A minibinder for a Breznakia MarR family regulator

A phenylalanine set among methionines is the landmark of this site, which lies on a DNA-binding MarR family transcriptional regulator from Breznakia.

The target sequence: MSDGNRVHKLRRLMYRFKNVRRPEKGKDHMRMHDMMMLVGIQKVGNGEAVKMSQLSSYFKITAPAVSQIMRKLENQGYIERIIRDEDRRSVYVKVSDKAIKEIKMIQAHMDKTLIDMIDYLGEEDTDELIRLLDKVLDYMDKQEGVRKC

The starting binder, a helical design of 66 residues: SPSIASFAADVYEAVVRALALLKRNAPKALGDDEGAKRRFERLPRKFLRAFDREFGGDAEEEWEAA

Structure prediction before any mutation:
Amino acid sequence: MSDGNRVHKLRRLMYRFKNVRRPEKGKDHMRMHDMMMLVGIQKVGNGEAVKMSQLSSYFKITAPAVSQIMRKLENQGYIERIIRDEDRRSVYVKVSDKAIKEIKMIQAHMDKTLIDMIDYLGEEDTDELIRLLDKVLDYMDKQEGVRKC
Amino acid sequence: SPSIASFAADVYEAVVRALALLKRNAPKALGDDEGAKRRFERLPRKFLRAFDREFGGDAEEEWEAA
């Protein structure tokens, strides 16, 4: 298995770690939560502008929550509002060029960091760590489902 | 850059908090697999040591204290 695959798996685990911590209130710079939302917007739209109602469904949050997040991201210059002639009552959003550049820079830095960490850990220890973290996180996901009723 | 630094700080906090919670859940999650339990003491520490080296923090020490 290649180091590229290990980096992908570790990056996915780090995003899963998000579920065990409260979101940080943002400042003027791209935060982890902001990046996760922006990447999600790109996925939903496949690179095109997206209705805000699609984001509510995708992120499984309320429409007011989506609106609040989009206002924050717009104020930071990370999204742009798009008005379509055929659907002028709906708000469409698209990830801005500024955000795309910042996401690429952050991803490149994190990928390099993860490669350096894999080199330190070694392949065998990295593979076992990933397996153990997945196992404990999967257990916690089952417990969270029970607790939520 | 300021965005990289801000993002890195968020990742650092998320990792530290997540591993502390995983440490508490690992005994039940890993059950009777005593080898896995021993590796779950060693491997997250080694990871956090590497993490502290990259980000300049005390995550390994905080994990040990938790």

Every structure and binding effect described here was computed, not measured. Each candidate was built from, and compared with, the best design so far, called the template. Substituted residues always belong to the binder, and the partners they touch belong to the target.

The first candidate was F7Y/F51L. Phe7, in helix 1, lay against target Met32, Met35, Ile106 and Met110, while Phe51, in helix 2, touched Met117. The predicted effect on binding was positive, and this became the template. Both new side chains kept the old partners. Binder Arg49 replaced Lys46 against target Tyr120, and binder Glu54 reached Met117. The smaller leucine may have let helix 2 settle differently, but neither substitution could be credited alone.

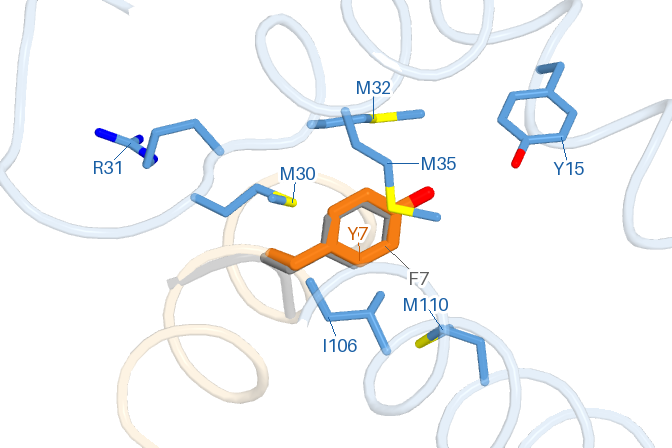
F7Y, with the old side chain gray, the new one orange, and target residues including Met32, Met35, Ile106 and Met110 blue. Dashes in these pictures mark polar contacts in a single prediction; a bond that most other predictions lack is treated as absent in the text.

I4Y/F40R changed Ile4 in helix 1, which touched target Met105, Ile106 and His109, and Phe40 in helix 2, which covered Leu132, Leu133 and Val136. The computed verdict was strongly detrimental. No reliable bound arrangement emerged. Placing a charge on a hydrophobic patch was a likely cause, though the tyrosine may also have been too bulky.

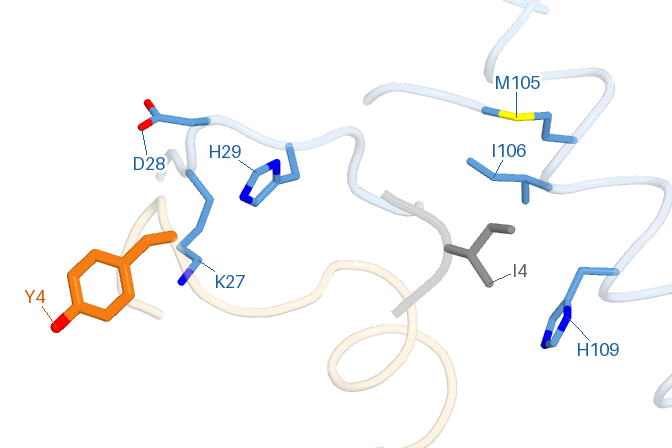
I4Y overlaid on the template's pose, near target Met105, Ile106 and His109.

V15I/L21V altered two helix 1 residues: Val15, against target Phe17, and Leu21, against Met140. Applied to the template, it was predicted to be roughly neutral. Ile15 had no consistent partner, Val21 still reached Met140, and binder Lys46 regained target Tyr120. These small changes may have offset one another.

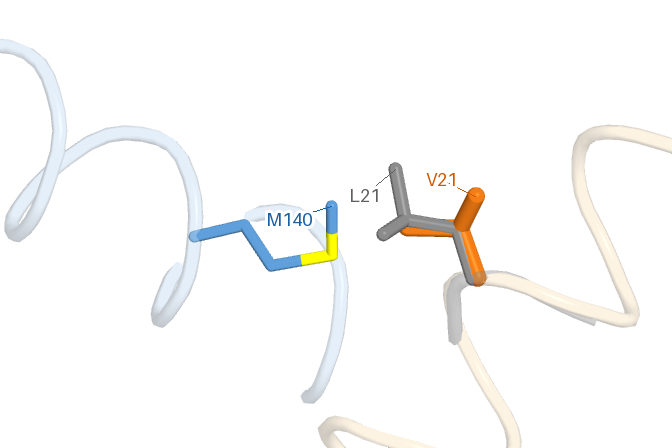
L21V beside target Met140, with the old binder overlaid on the new pose.

K28R/L43Y replaced Lys28, which rested on target Tyr139 from helix 1, and Leu43, which sat among Asp125, Glu128 and Leu129 from helix 2. In the model, this appeared to compromise binding severely. The binder could not be placed with confidence. Since lysine to arginine is conservative, crowding by the larger tyrosine seemed the likelier cause.

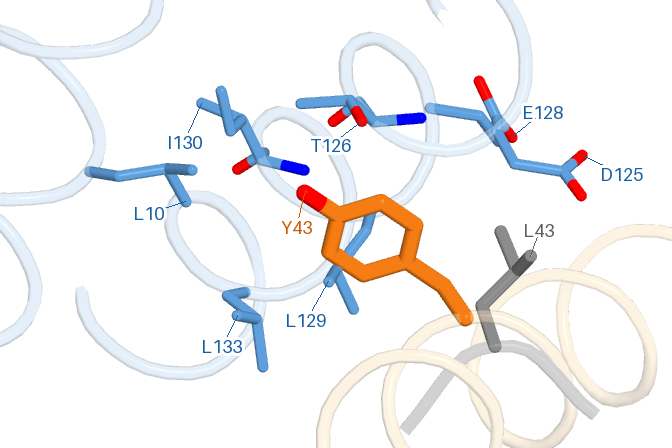
L43Y overlaid on the template's pose, near target Asp125, Glu128 and Leu129.

D10Q/R42Q replaced two salt-bridging residues. Asp10 in helix 1 paired with target Arg31 and hydrogen-bonded to the Met32 backbone, and Arg42 in helix 2 paired with Asp125. The bottom line was little change in predicted binding. Gln42 lost steady contact, but Gln10 stayed against Arg31 and bonded to the backbones of Met30 and Met32, perhaps compensating for the missing charge pairs.

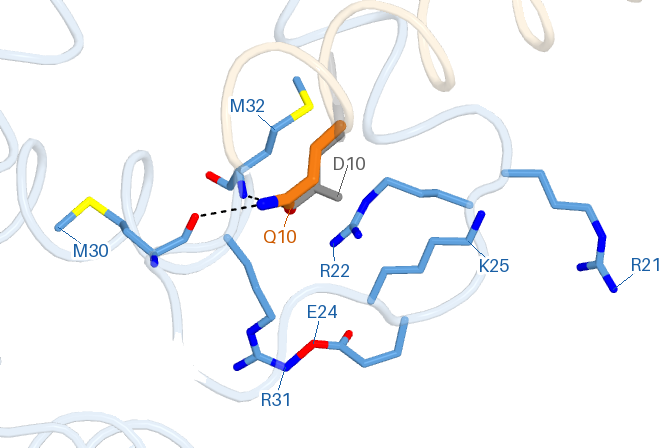
D10Q beside target Met30, Arg31 and Met32.

In A14V/P44S, the outgoing Ala14 in helix 1 only grazed target Phe17 and Met32, and Pro44 in helix 2 lay on Leu129. The modelled effect on binding was positive, and both substitutions joined the template. Val14 nestled against Phe17, Lys18 and Met32, binder Tyr7 gained Arg31, and Ser44 hardly reached Leu129. Valine probably filled spare room, and removing a proline may have eased the helix, but their contributions were not separated.

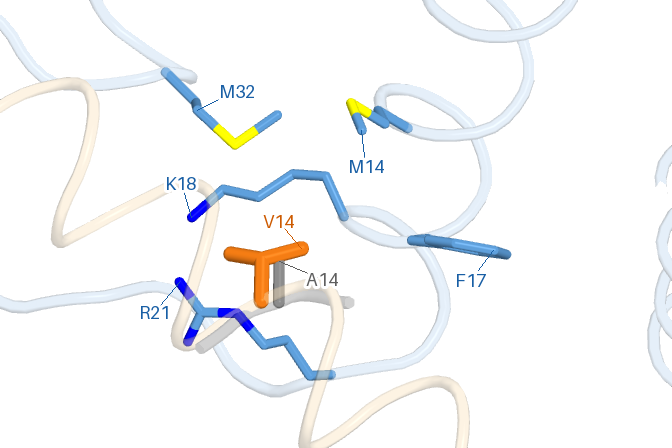
A14V among target Phe17, Lys18 and Met32.

R17E/W63F changed Arg17 in helix 1, which brushed target Arg21, and Trp63 in helix 3, which had no regular partner. The computed verdict was inconsequential. Glu17 and binder Glu13 both formed salt bridges with Arg21, while Phe63 stayed off the interface. Competition from water may have left those charge pairs worth little.

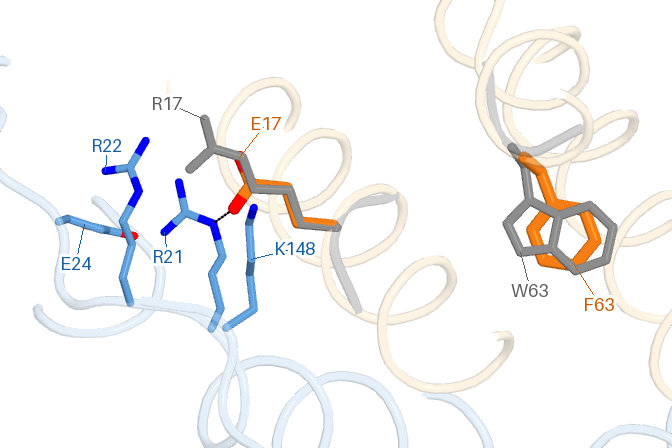
R17E and W63F, with target Arg21, Arg22, Glu24 and Lys148.

V14I/K46W altered Val14, against target Phe17, Lys18 and Met32, and Lys46 in helix 2, which bonded to the Leu121 backbone and paired with Asp125. Applied to the template, it was predicted to be highly detrimental. No dependable complex was found. Tryptophan could not supply lysine's charge, and either larger side chain may have clashed.

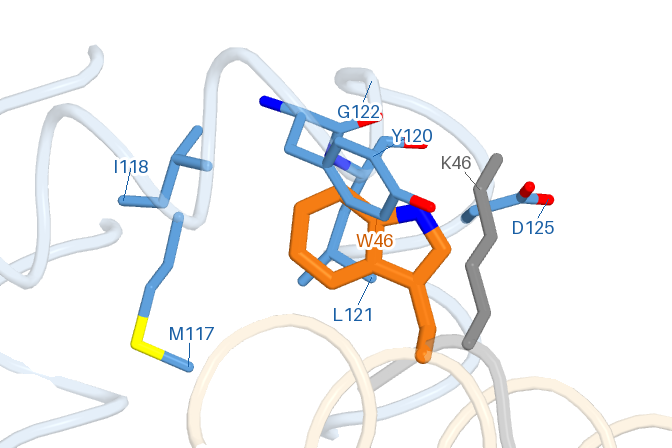
K46W overlaid on the template's pose, near target Tyr120, Leu121 and Asp125.

R39N/E54A changed two helix 2 charges. Arg39 paired with target Glu128 but sat near Arg131, and Glu54 touched Thr113 and Met117 near Asp116. In the model, this appeared neutral. Asn39 only skimmed Glu128 and Leu132, and Ala54 kept Met117. Relief from like-charge repulsion may have balanced the lost contacts.

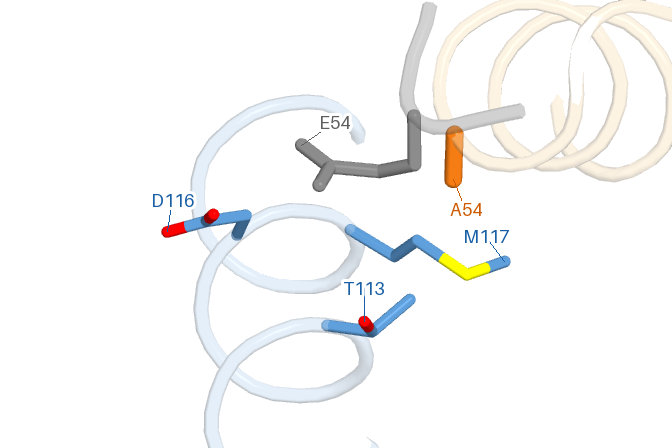
E54A beside target Thr113, Asp116 and Met117.

A29V/L51Y enlarged Ala29 in helix 1, against target Val136 and Tyr139, and Leu51, against Met117. The bottom line was poorer predicted binding. The binder shifted: Val29 kept Tyr139 but traded Val136 for Lys135, gaining a backbone hydrogen bond, and Tyr51 found no steady partner. Extra bulk at either position may have pushed the helices out of place.

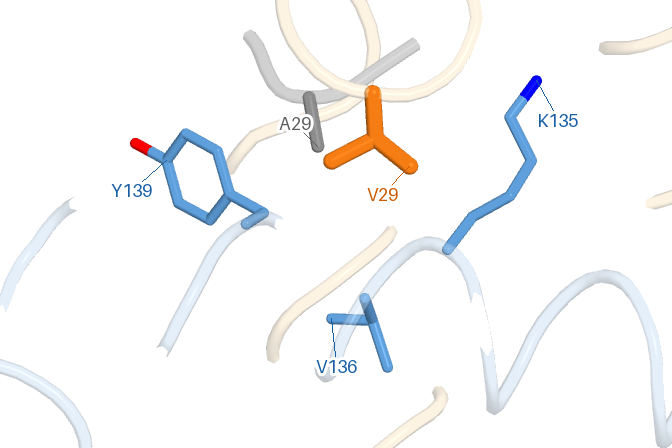
A29V beside target Lys135, Val136 and Tyr139.

A36V/L43Y replaced Ala36 in helix 2, just within reach of target Leu132, and Leu43, among Asp125, Glu128 and Leu129. The predicted effect was strongly negative. No trustworthy pose resulted. Both candidates carrying Tyr43 had now behaved alike, suggesting that the ring did not fit there.

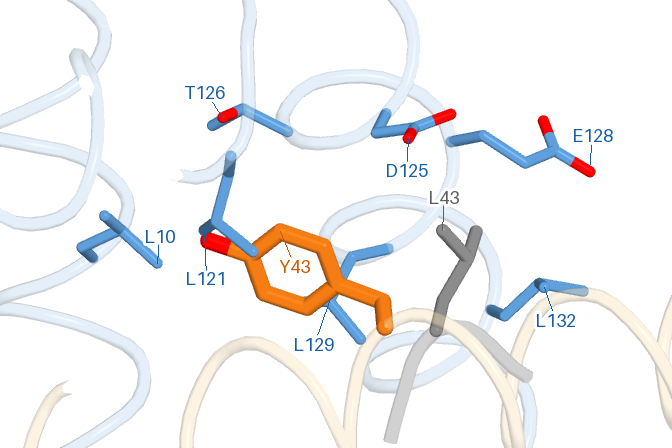
L43Y overlaid on the template's pose, near target Asp125, Glu128, Leu129 and Leu132.

L30E/K46F changed Leu30 in helix 1, against target Lys135 and Val136, and Lys46, the partner of Leu121 and Asp125. The computed verdict was severely detrimental. The binder's placement became uncertain. Phenylalanine could make neither of lysine's polar bonds, and a glutamate beside Val136 may have added a penalty.

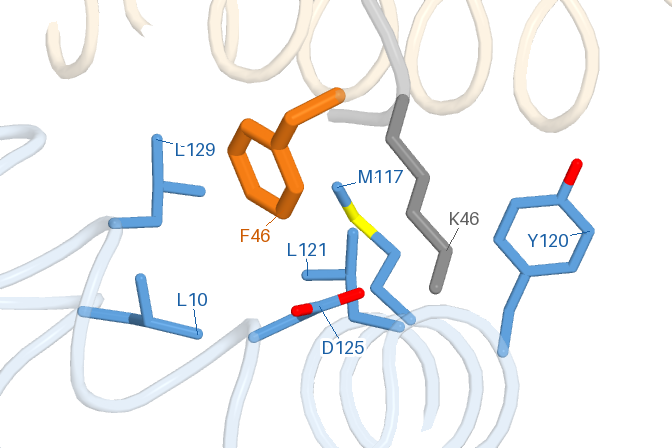
K46F overlaid on the template's pose, near target Tyr120, Leu121 and Asp125.

Y7A/K28L replaced Tyr7, which spanned target Arg31, Met32, Met35, Ile106 and Met110, and Lys28, on Tyr139. Applied to the template, it was predicted to be detrimental. Leu28 kept Tyr139, but Ala7 reached only Ile106, so the space left by the ring was the likely cost.

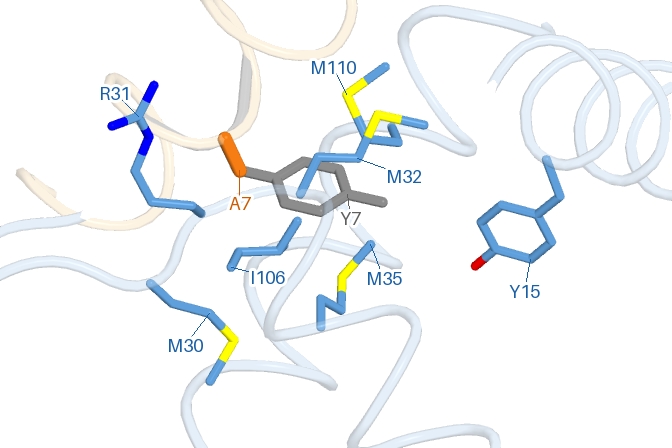
Y7A among target Arg31, Met32, Met35, Ile106 and Met110.

L43R/E54T altered Leu43, among target Asp125, Glu128 and Leu129, and Glu54, on Thr113 and Met117. In the model, this appeared to compromise binding badly. No convincing complex formed. Despite the acidic neighbours, arginine probably fitted poorly where leucine had covered Leu129, although threonine could also have weakened the helix.

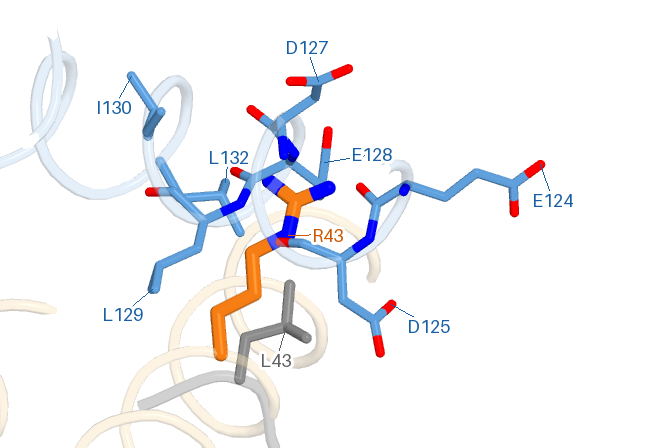
L43R overlaid on the template's pose, near target Asp125, Glu128 and Leu129.

Y7R/A36M changed Tyr7, in the target's methionine-rich pocket, and Ala36, at the edge of Leu132. The bottom line was far poorer predicted binding. The bound arrangement was left unresolved. Burying arginine's charge probably cost more than emptying the pocket, though Met36 may have contributed.

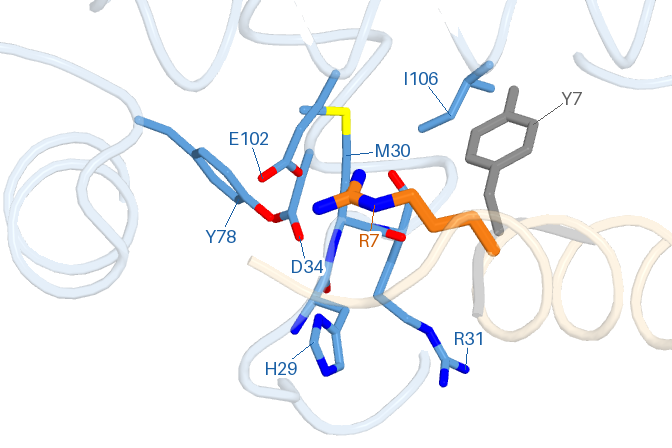
Y7R overlaid on the template's pose, near target Arg31, Asp34, Glu102 and Ile106.

A26Y/E54H replaced Ala26 in helix 1, which grazed target Val136, and Glu54, on Thr113 and Met117. The modelled effect was negative. Tyr26 leaned on Val136, His54 exchanged Met117 for Asp116, and binder Phe55 lost Thr113. These mixed changes did not clearly explain the decline.

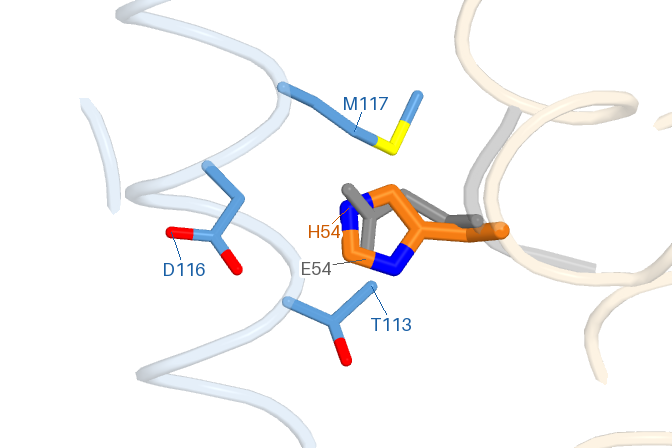
E54H beside target Thr113, Asp116 and Met117.

S6A/S44V changed Ser6 in helix 1, against target His29, and Ser44, which hardly reached Leu129. The computed verdict was inconsequential. Ala6 kept His29, and Val44 only brushed Leu129 and Leu133, suggesting that neither hydroxyl mattered much.

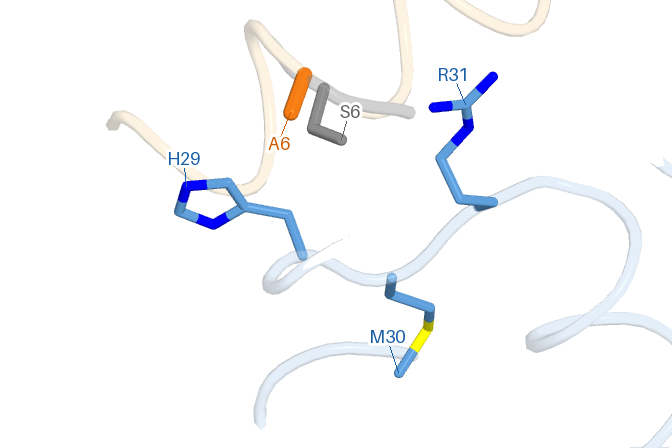
S6A beside target His29, Met30 and Arg31.

R39V/F47L replaced Arg39, paired with target Glu128, and Phe47 in helix 2, which bridged Met117, Leu121 and Leu129. Applied to the template, it was predicted to be strongly detrimental. Val39 touched Glu128 and Leu132, Leu47 fell short of Leu129, and binder Ser3 and Ile4 lost contacts farther away. Because losing Arg39 had been tolerated earlier, the missing ring was the stronger suspect.

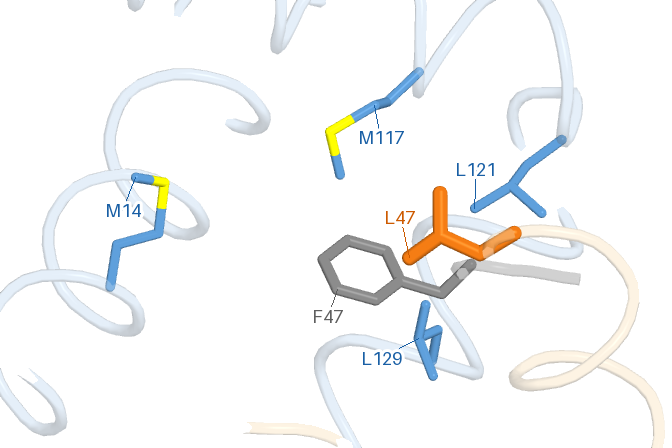
F47L among target Met14, Met117, Leu121 and Leu129.

V11G/L51Y altered Val11 in helix 1, on target Met32, and Leu51, on Met117. In the model, this appeared to compromise binding greatly. Tyr51 kept Met117, but Gly11 scarcely reached Met32, and binder Tyr7, Val15 and Arg49 lost Arg31, Phe17 and Tyr120, respectively. Glycine probably left a gap and loosened the helix, with the tyrosine possibly adding strain.

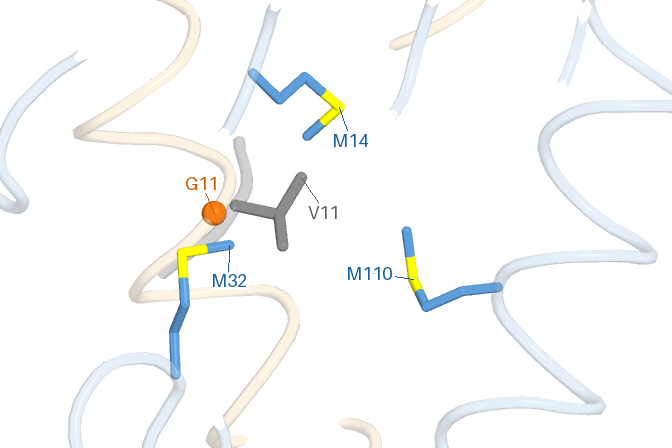
V11G near target Met14, Met32 and Met110.

The best design overall was F7Y/A14V/P44S/F51L, which had a confidently modelled interface and was predicted to bind better than the start.

Its sequence: SPSIASYAADVYEVVVRALALLKRNAPKALGDDEGAKRRFERLSRKFLRALDREFGGDAEEEWEAA

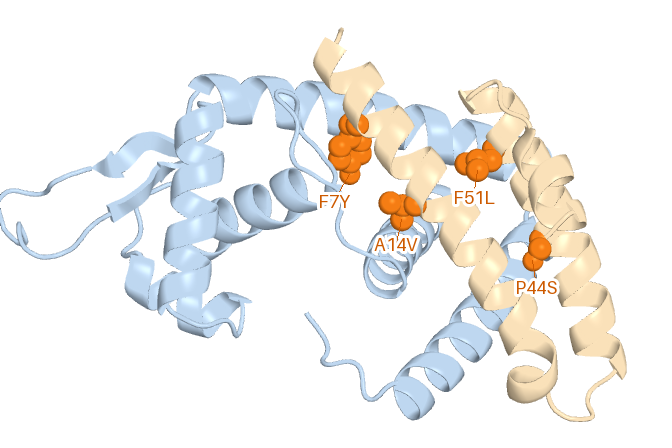
The final complex, with the target pale blue, the binder pale orange, and the F7Y/A14V/P44S/F51L side chains as orange spheres.

The predictions favored two binder helices presenting closely fitted hydrophobic side chains. In helix 1, that meant an aromatic ring at position 7 among target Met32, Met35, Ile106 and Met110, valine at 11 against Met32, and valine at 14 beside Phe17. In helix 2, it meant Phe40 over target Leu132 and Val136, Leu43 and Phe47 on Leu129, leucine at 51 on Met117, and Lys46 bonding to Leu121 and Asp125. Because substitutions came in pairs, these individual preferences remained inferences.

The predictions were largely indifferent to the charge changes tried at binder positions 10, 17 and 42. They disfavored candidates that put charges at 7, 30, 40 or 43, shrank 7, 11 or 47, or introduced aromatic rings at 43 or 46 or tyrosine at 51.